# Fitting two minibinder helices to a bacterial lysozyme

The starting design was an 87-residue minibinder that rested its first and third helices against a lysozyme from Pseudomonadota. Every structure and outcome described here reflects how a prediction model saw the interface, and none comes from a lab measurement.

Target sequence: MTKEEANVAAFLKLIRFAEHHSDSDDVYFLLYGGKQRFLDTSKHPNQRIQAWGKESTAAGAYQILYPTWYEAWKKGIVTDFSKASQDKLAIEKLRSRHALGYVEQGDIDHAIPILRKEWTSLPGAAQSKMTMDEARTLFAKYLGEVAGRP

Starting binder sequence: QEEPESPREELQELQRQFKKFMDEAEKKGTIITAEEFNRFFKNFRKNYGNISDEEFERLKKIYAEMYKDEQEEKGYTGFDKKEYLNQ

Predicted starting complex, target first:
């Protein structure tokens, strides 16, 4: 695993924690609101859920909206909504927002302000409960876990 | 005041409004016409500007494709996506 790959993997864990306050792989199967699950990962579930006074089809580890998945699926970027496809969609979002380079370099101080428009759980966004200091601490922890495996 | 402040929030609102639009047509037993589809997106764009023009045109195309696929899954034939994209 390259340094760049490790930085991306650690940042994806940070997004998952920001969205779900959980390190469990179970978050890959959560619908919007975090109280219901989907089982079929052959496609995005496209289920409209009411939570927090809003309605959304956000699903999985990165709370991906159905139109986002649909576009990637039609382009052949993903063929399902597996854990691996969800990770790939998150990485594609980093790229399209021009933040992937910062994440690859471990520069989350530049990446997060760009990406909090996409994931409102990241520091500085209206719905966020995470501070920038907490994000830095978690990123360093996750990077150590990914790069320093026994 | 619940107005969208970001491209993601606008995408969520678009999805919500388009679902309502589809549900109304389904209750009448009708298919959204190309004219109605284009009018919906034109009106949405007048009220929401956080998504770039380029991204908005891509979204319109994606919604036409999604709508076509959903109607075909329900057994509707004769749908022509090009009419919804002004050709």
């Amino acid at each position: 695993m390259t340094k760049e790959e490790a930085n991306v993997a650690a940042f994806l864990k940070l997004i998952r924690f920001a969205e779900h306050h959980s390190d469990s792989d179970d978050v890959y199967f959560l619908l919007y609101g975090g109280k219901q699950r989907f089982l079929d990962t052959s496609k995005h579930p496209n289920q409209r859920i009411q939570a927090w006074g809003k309605e959304s089809t956000a699903a999985g580890a990165y709370q991906i909206l159905y139109p986002t998945w649909y576009e990637a699926w039609k382009k052949g970027i993903v063929t399902d909504f597996s854990k691996a496809s969800q990770d790939k969609l998150a990485i594609e979002k980093l790229r399209s927002r021009h933040a992937l380079g910062y994440v690859e370099q471990g520069d989350i101080d530049h990446a997060i302000p760009i990406l909090r428009k996409e994931w409102t759980s990241l520091p500085g966004a209206a719905q966020s409960k995470m501070t920038m200091d907490e994000a830095r601490t978690l990123f360093a922890k996750y990077l150590g876990e990914v790069a320093g495996r026994p | 005041q619940e107005e969208p402040e970001s491209p993601r929030e606008e995408l969520q609102e678009l999805q919500r409004q388009f679902k309502k639009f589809m549900d109304e047509a389904e209750k009448k037993g009708t298919i959204i016409t190309a004219e109605e589809f284009n009018r919906f997106f034109k009106n949405f764009r007048k009220n929401y500007g956080n998504i770039s023009d380029e991204e908005f045109e891509r979204l319109k195309k994606i919604y036409a494709e999604m709508y076509k696929d959903e109607q075909e899954e329900k057994g509707y034939t004769g749908f022509d996506k090009k009419e919804y994209l002004n050709q």

On helix 1, binder R8 hydrogen-bonded to the backbone of target Q63 and E118, and binder L11 lay against target L65 and P67. The binder's Q12 and Q15 hydrogen-bonded to target S56 and T57, respectively, and its K19 sat beside target R48.

On helix 3, the binder's I62, Y63, E65 and M66 covered a target helix bearing Y66, P67, Y70 and E71. Flanking this patch, binder R58 formed a salt bridge with target E71, and binder D69 hydrogen-bonded to target Y70. Each variant was compared with the template, meaning the best design up to that point.

## Helix 1 and the target backbone

With R8N, predicted affinity decreased. The arginine had reached the backbone of target Q63 and E118 while leaning on E118, but the asparagine variant could not be placed with confidence. Asparagine can form hydrogen bonds too, though it was probably too short to span the same gap.

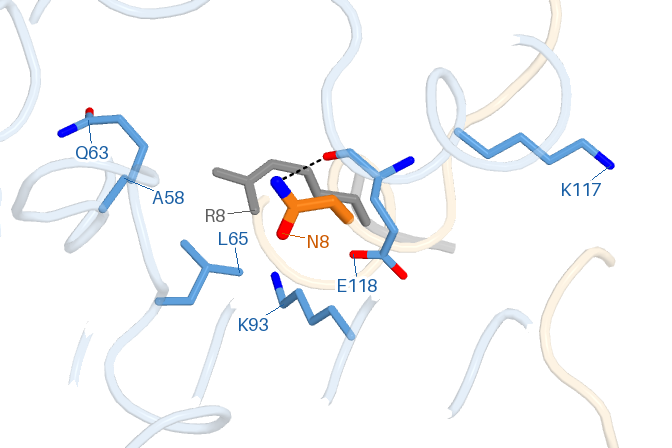
R8N near target Q63, L65 and E118, with the old side chain in gray, the new one in orange and target residues in blue. Each close-up shows one of several predicted models, with close polar atoms joined by dashes; the discussion ignores those that don't recur across predictions.

R8T reduced predicted binding sharply. Again, the arginine's backbone contacts gave way to an uncertain placement. Threonine is short and also branches at its beta carbon, which suits helices poorly and may have added to the cost of losing arginine's reach.

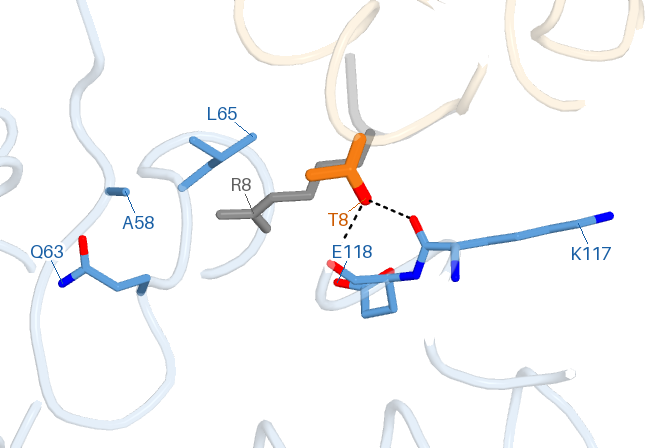
R8T beside target Q63, K117 and E118.

## Helix 3 around target Y70 and E71

The I62P variant was far inferior by the score. Isoleucine had nestled against target Y70 and E71, and with proline the model found no dependable arrangement of the two proteins. Proline lacks the backbone NH that a helix uses for hydrogen bonding, so it probably disturbed helix 3 as well as removing a packing side chain.

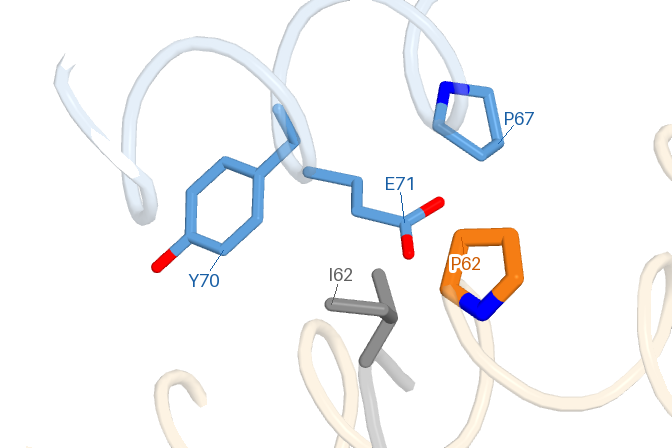
I62P with target P67, Y70 and E71.

Predicted affinity decreased with D69V. The aspartate had hydrogen-bonded to target Y70, which a valine side chain cannot do, and the variant's position on the target was uncertain. Being next to an aromatic ring apparently did not make this a good place for a small hydrophobic group.

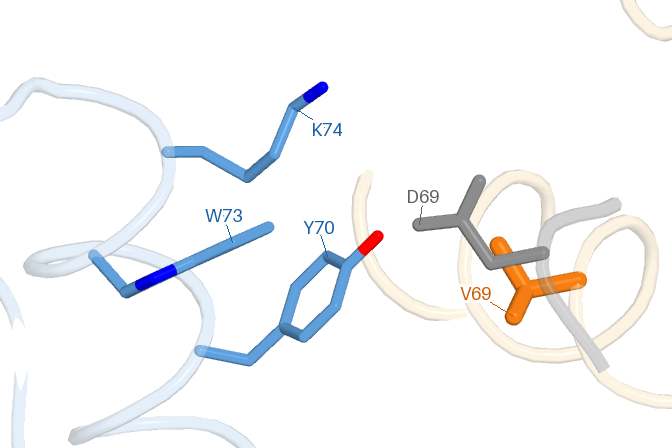
D69V near target Y70, W73 and K74.

At the same position, D69P brought a large decrease in predicted affinity. The group that had bonded to target Y70 was gone, and no reliable complex emerged. The heavier penalty than with valine suggests that proline also strained the helix.

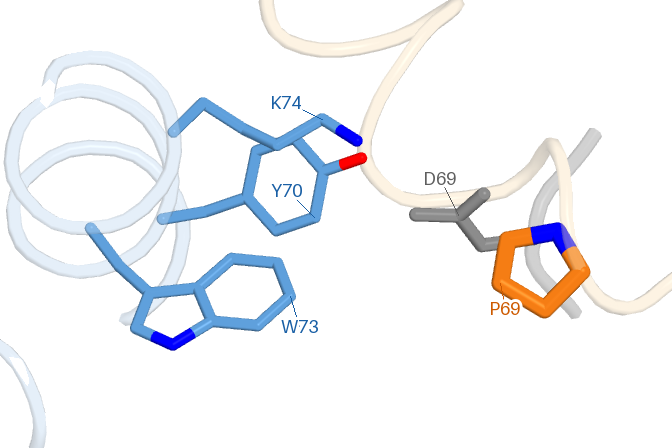
D69P, laid onto the earlier design's pose, with target Y70, W73 and K74.

R58D left predicted binding essentially unchanged. Arginine had paired with target E71 while sitting near the positive target K75, whereas aspartate put a negative charge next to E71. Elsewhere, binder P7 met target K117, and the binder's E9 and E55 formed salt bridges with target K54 and R97, respectively. These gains may have offset the lost pairing, but the substitution was not kept.

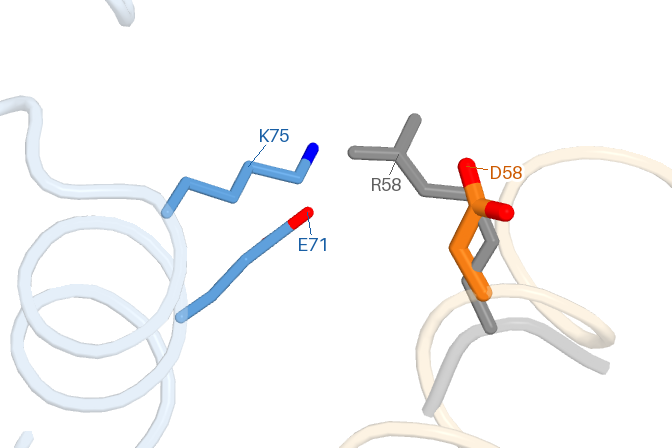
R58D beside target E71 and K75.

D69S was inferior by the score. In place of aspartate's hydrogen bond to target Y70, there was no trustworthy pose to inspect. Since serine is polar, polarity alone seemed insufficient here. Aspartate's charge or reach probably mattered.

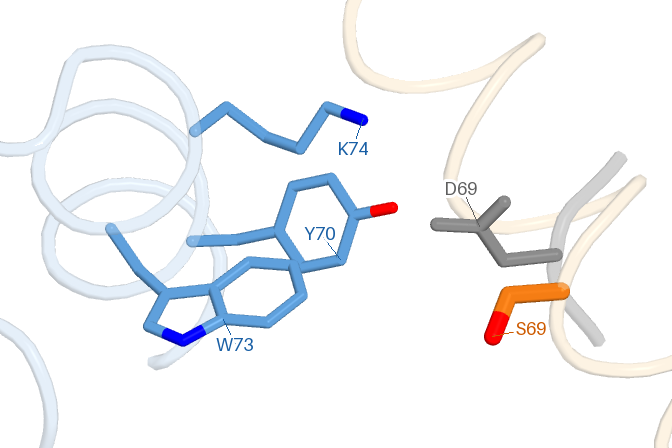
D69S with target Y70, W73 and K74.

## Around target K117 and R97

With P7V, predicted affinity increased greatly, and this variant became the template. Proline had only grazed target R97, while valine settled against target K117. Binder R8 gained a backbone-to-backbone hydrogen bond with that same lysine, and binder R16 came to rest on target E55. On helix 3, the binder's own E55 paired with target R97, and binder R58 was no longer close to target K75.

A contact with target K117 and the bridge to R97 had also appeared with R58D, without a net benefit, so they may not be the whole explanation. Replacing the rigid proline plausibly let the start of helix 1 fit the target backbone more closely.

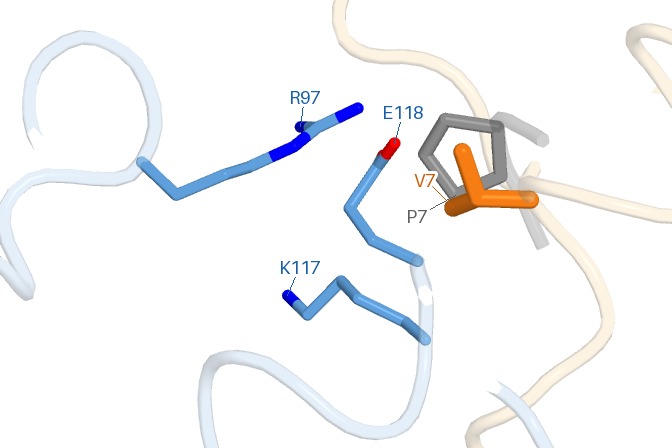
P7V near target R97, K117 and E118.

Predicted binding stayed about the same with L11M. Leucine had rested on target L65, whereas methionine only brushed target L65 and R97. The looser contact carried no clear cost, suggesting that this position tolerated some change in hydrophobic shape. The template kept leucine.

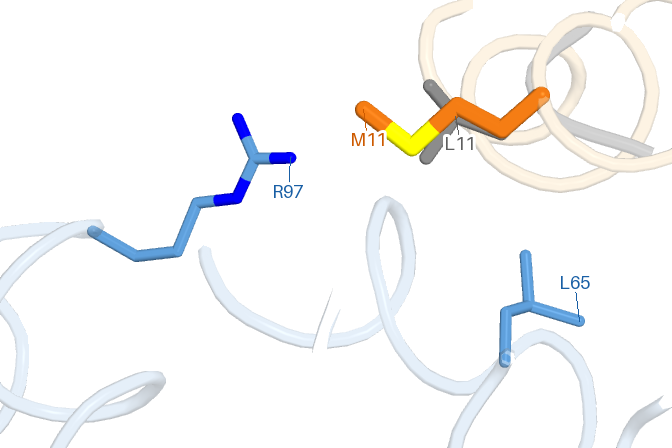
L11M beside target L65 and R97.

The binder substitution E55T greatly reduced predicted binding. Glutamate had formed a salt bridge with target R97, and threonine made no consistent contact. Binder R8 also lost its backbone bond to target K117, although binder Q15 picked up a hydrogen bond to target N46. These changes on the other helix suggest that the binder had shifted, perhaps because the beta-branched threonine sat poorly in helix 3.

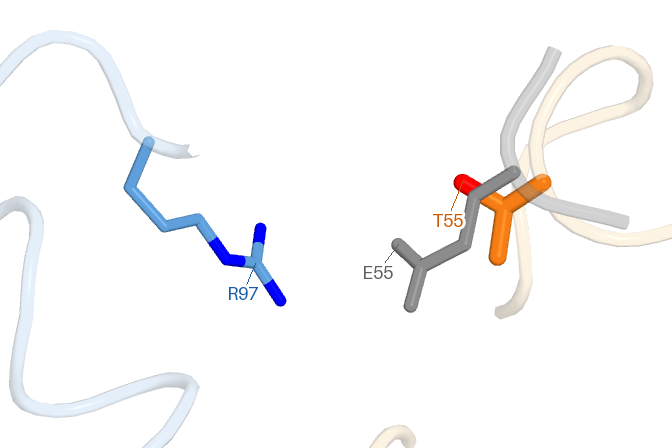
Binder E55T with target R97.

## The charged rim of the interface

K19F improved predicted binding and joined P7V in the template. Lysine had lain against target R48, bringing two positive charges together. Phenylalanine kept the contact without the repulsion, and aromatic rings generally pair well with arginine's flat, charged end. Binder D23 also gained a salt bridge with target R48, and binder R8 added contact with target L65. Relief of the charge conflict probably contributed, though this variant could not separate that effect from the ring's own.

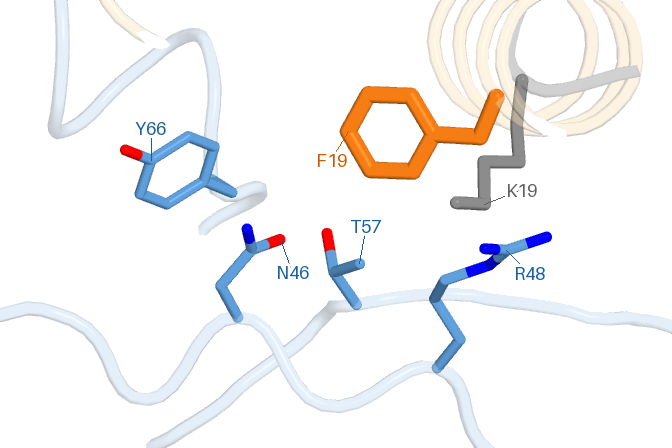
K19F among target N46, R48, T57 and Y66.

On this template, binder E55Y was about equal by the score and was not adopted. Glutamate had been attracted to target R97 but also lay near the negative target E118. Tyrosine gave up both and merely skimmed target T68 and K93. Meanwhile, binder R58 lost its packing against target E71 and came near target K75.

Both threonine and tyrosine removed the R97 salt bridge, so its loss alone cannot explain the earlier drop. Side-chain shape or the change of template may have made the difference, but the contacts did not settle this.

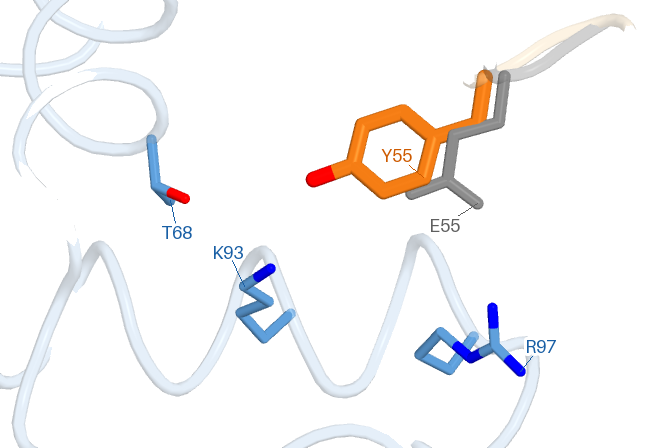
Binder E55Y near target T68, K93 and R97.

D23A made no appreciable difference to predicted affinity. Alanine gave up the salt bridge with target R48 and found no lasting contact in exchange. Exposed salt bridges often contribute little because water competes for both charges, which may have been true here. Aspartate stayed, but its bridge now looked unlikely to be the main reason K19F had helped.

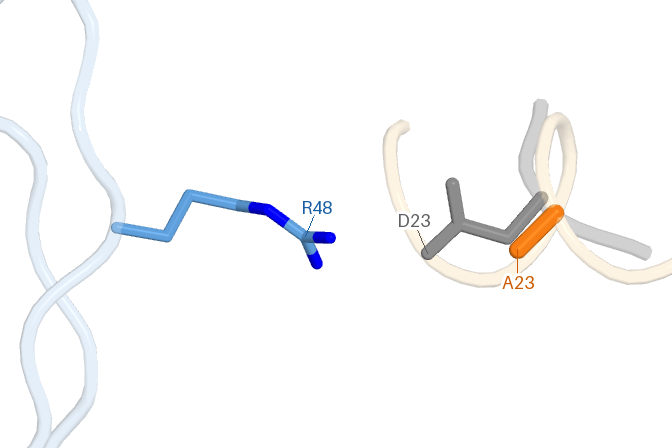
D23A beside target R48.

With E9W, predicted binding was effectively unchanged. Glutamate's salt bridge to target K54 and hydrogen bond to target Q127 became tryptophan packing against the same two residues. Binder R8 gained a salt bridge with target E118 and binder Q12 touched target S56, while binder R58 approached the like-charged target K93. The exchange of polar contacts for a large ring seemed to break even, and E9 remained.

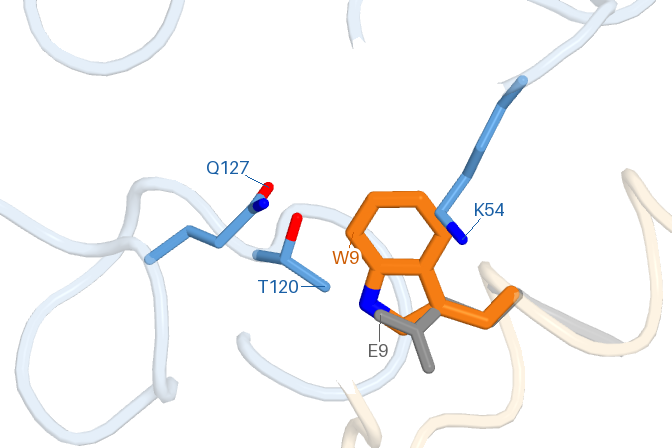
E9W with target K54, T120 and Q127.

## Helix 1 along target S56, T57 and L65

Q12E was superior by the score and was carried forward, making the template P7V+K19F+Q12E. In the preceding template, glutamine had touched target L65 but lacked the hydrogen bond to target S56 seen at the start. Glutamate made both contacts. It is nearly the same size as glutamine, and its charged end is a strong acceptor for a serine hydroxyl, which may explain the gain. This came even as binder E9 lost its salt bridge with target K54.

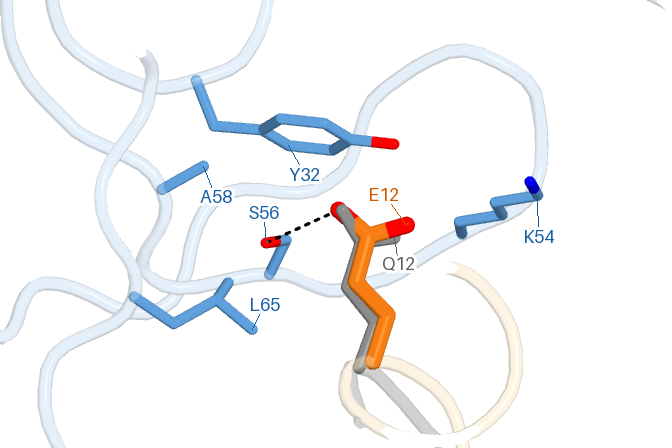
Q12E among target Y32, K54, S56 and L65.

One helical turn along, Q15E left predicted affinity about where it was. Glutamate preserved the hydrogen bonds to the backbone and side chain of target T57 and still lay against that residue, but it lost contact with target P67. Binder E12 also lost its bond to target S56, and binder F19 its contact with target T57. Because these losses had little net effect, the S56 bond may be only part of why Q12E helped. The template kept Q15.

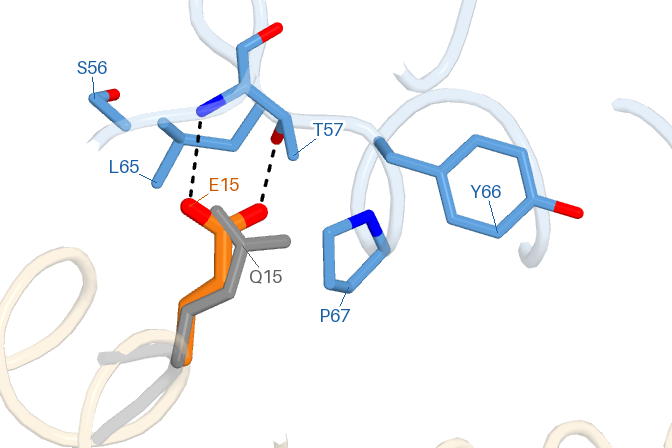
Q15E near target S56, T57 and P67.

R8E reduced predicted binding, so arginine was retained. It had bonded to the backbone of target Q63 and stretched across target L65, E118 and T120. Glutamate kept the backbone bond to target K117 and the contact with E118, and it formed new hydrogen bonds to target T120, while binder V7 gained contact with target E118.

However, the glutamate no longer reached target Q63 or L65, and it sat close to the negative target E19. Binder E12 also lost its bond to target S56. Shorter reach, shared with asparagine and threonine, is a plausible common cause, here accompanied by charge repulsion.

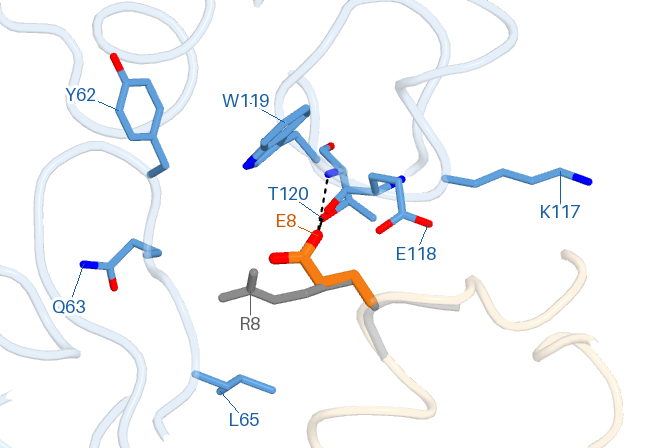
R8E with target Q63, L65, K117, E118 and T120.

## What the target surface asks of a binder

The best design overall was P7V+Q12E+K19F. It was far superior to the starting design by the score, and its interface was predicted with confidence.

Final binder sequence: QEEPESVREELEELQRQFFKFMDEAEKKGTIITAEEFNRFFKNFRKNYGNISDEEFERLKKIYAEMYKDEQEEKGYTGFDKKEYLNQ

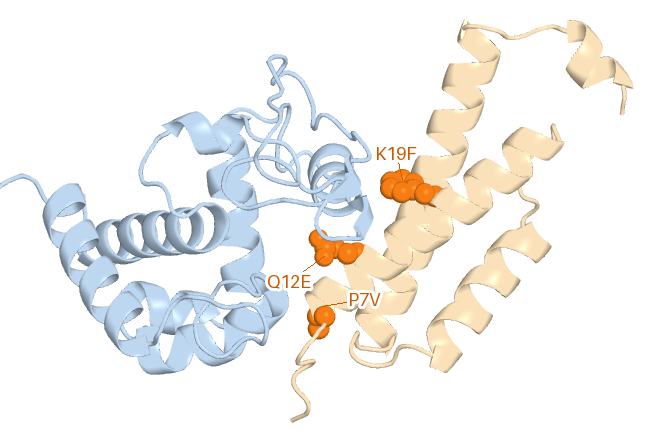
The whole final complex, with the target in pale blue, the binder in pale orange and the side chains changed by P7V+Q12E+K19F as orange spheres.

On binder helix 1, the predictions favored valine over proline at position 7, next to a long, positive R8 that could reach the target backbone. They preferred glutamate at 12, facing target S56, and phenylalanine over lysine at 19, against target R48. Position 15 accepted either glutamine or glutamate as a hydrogen-bonding partner for target T57.

On binder helix 3, the favored design covered target Y66, P67 and Y70 with the hydrophobic I62, Y63 and M66, although only I62 was varied, and only to proline. Aspartate was preferred at 69, where it ended up hydrogen-bonded to target Y70 and paired with target K74. Binder positions 9, 11, 23 and 58 each tolerated the one substitution tried, and position 55 tolerated tyrosine, so several salt bridges appeared individually dispensable.

The predictions argued against proline at binder positions 7, 62 and 69, threonine at 55, shorter or negative side chains at 8, and small uncharged replacements for the aspartate facing target Y70.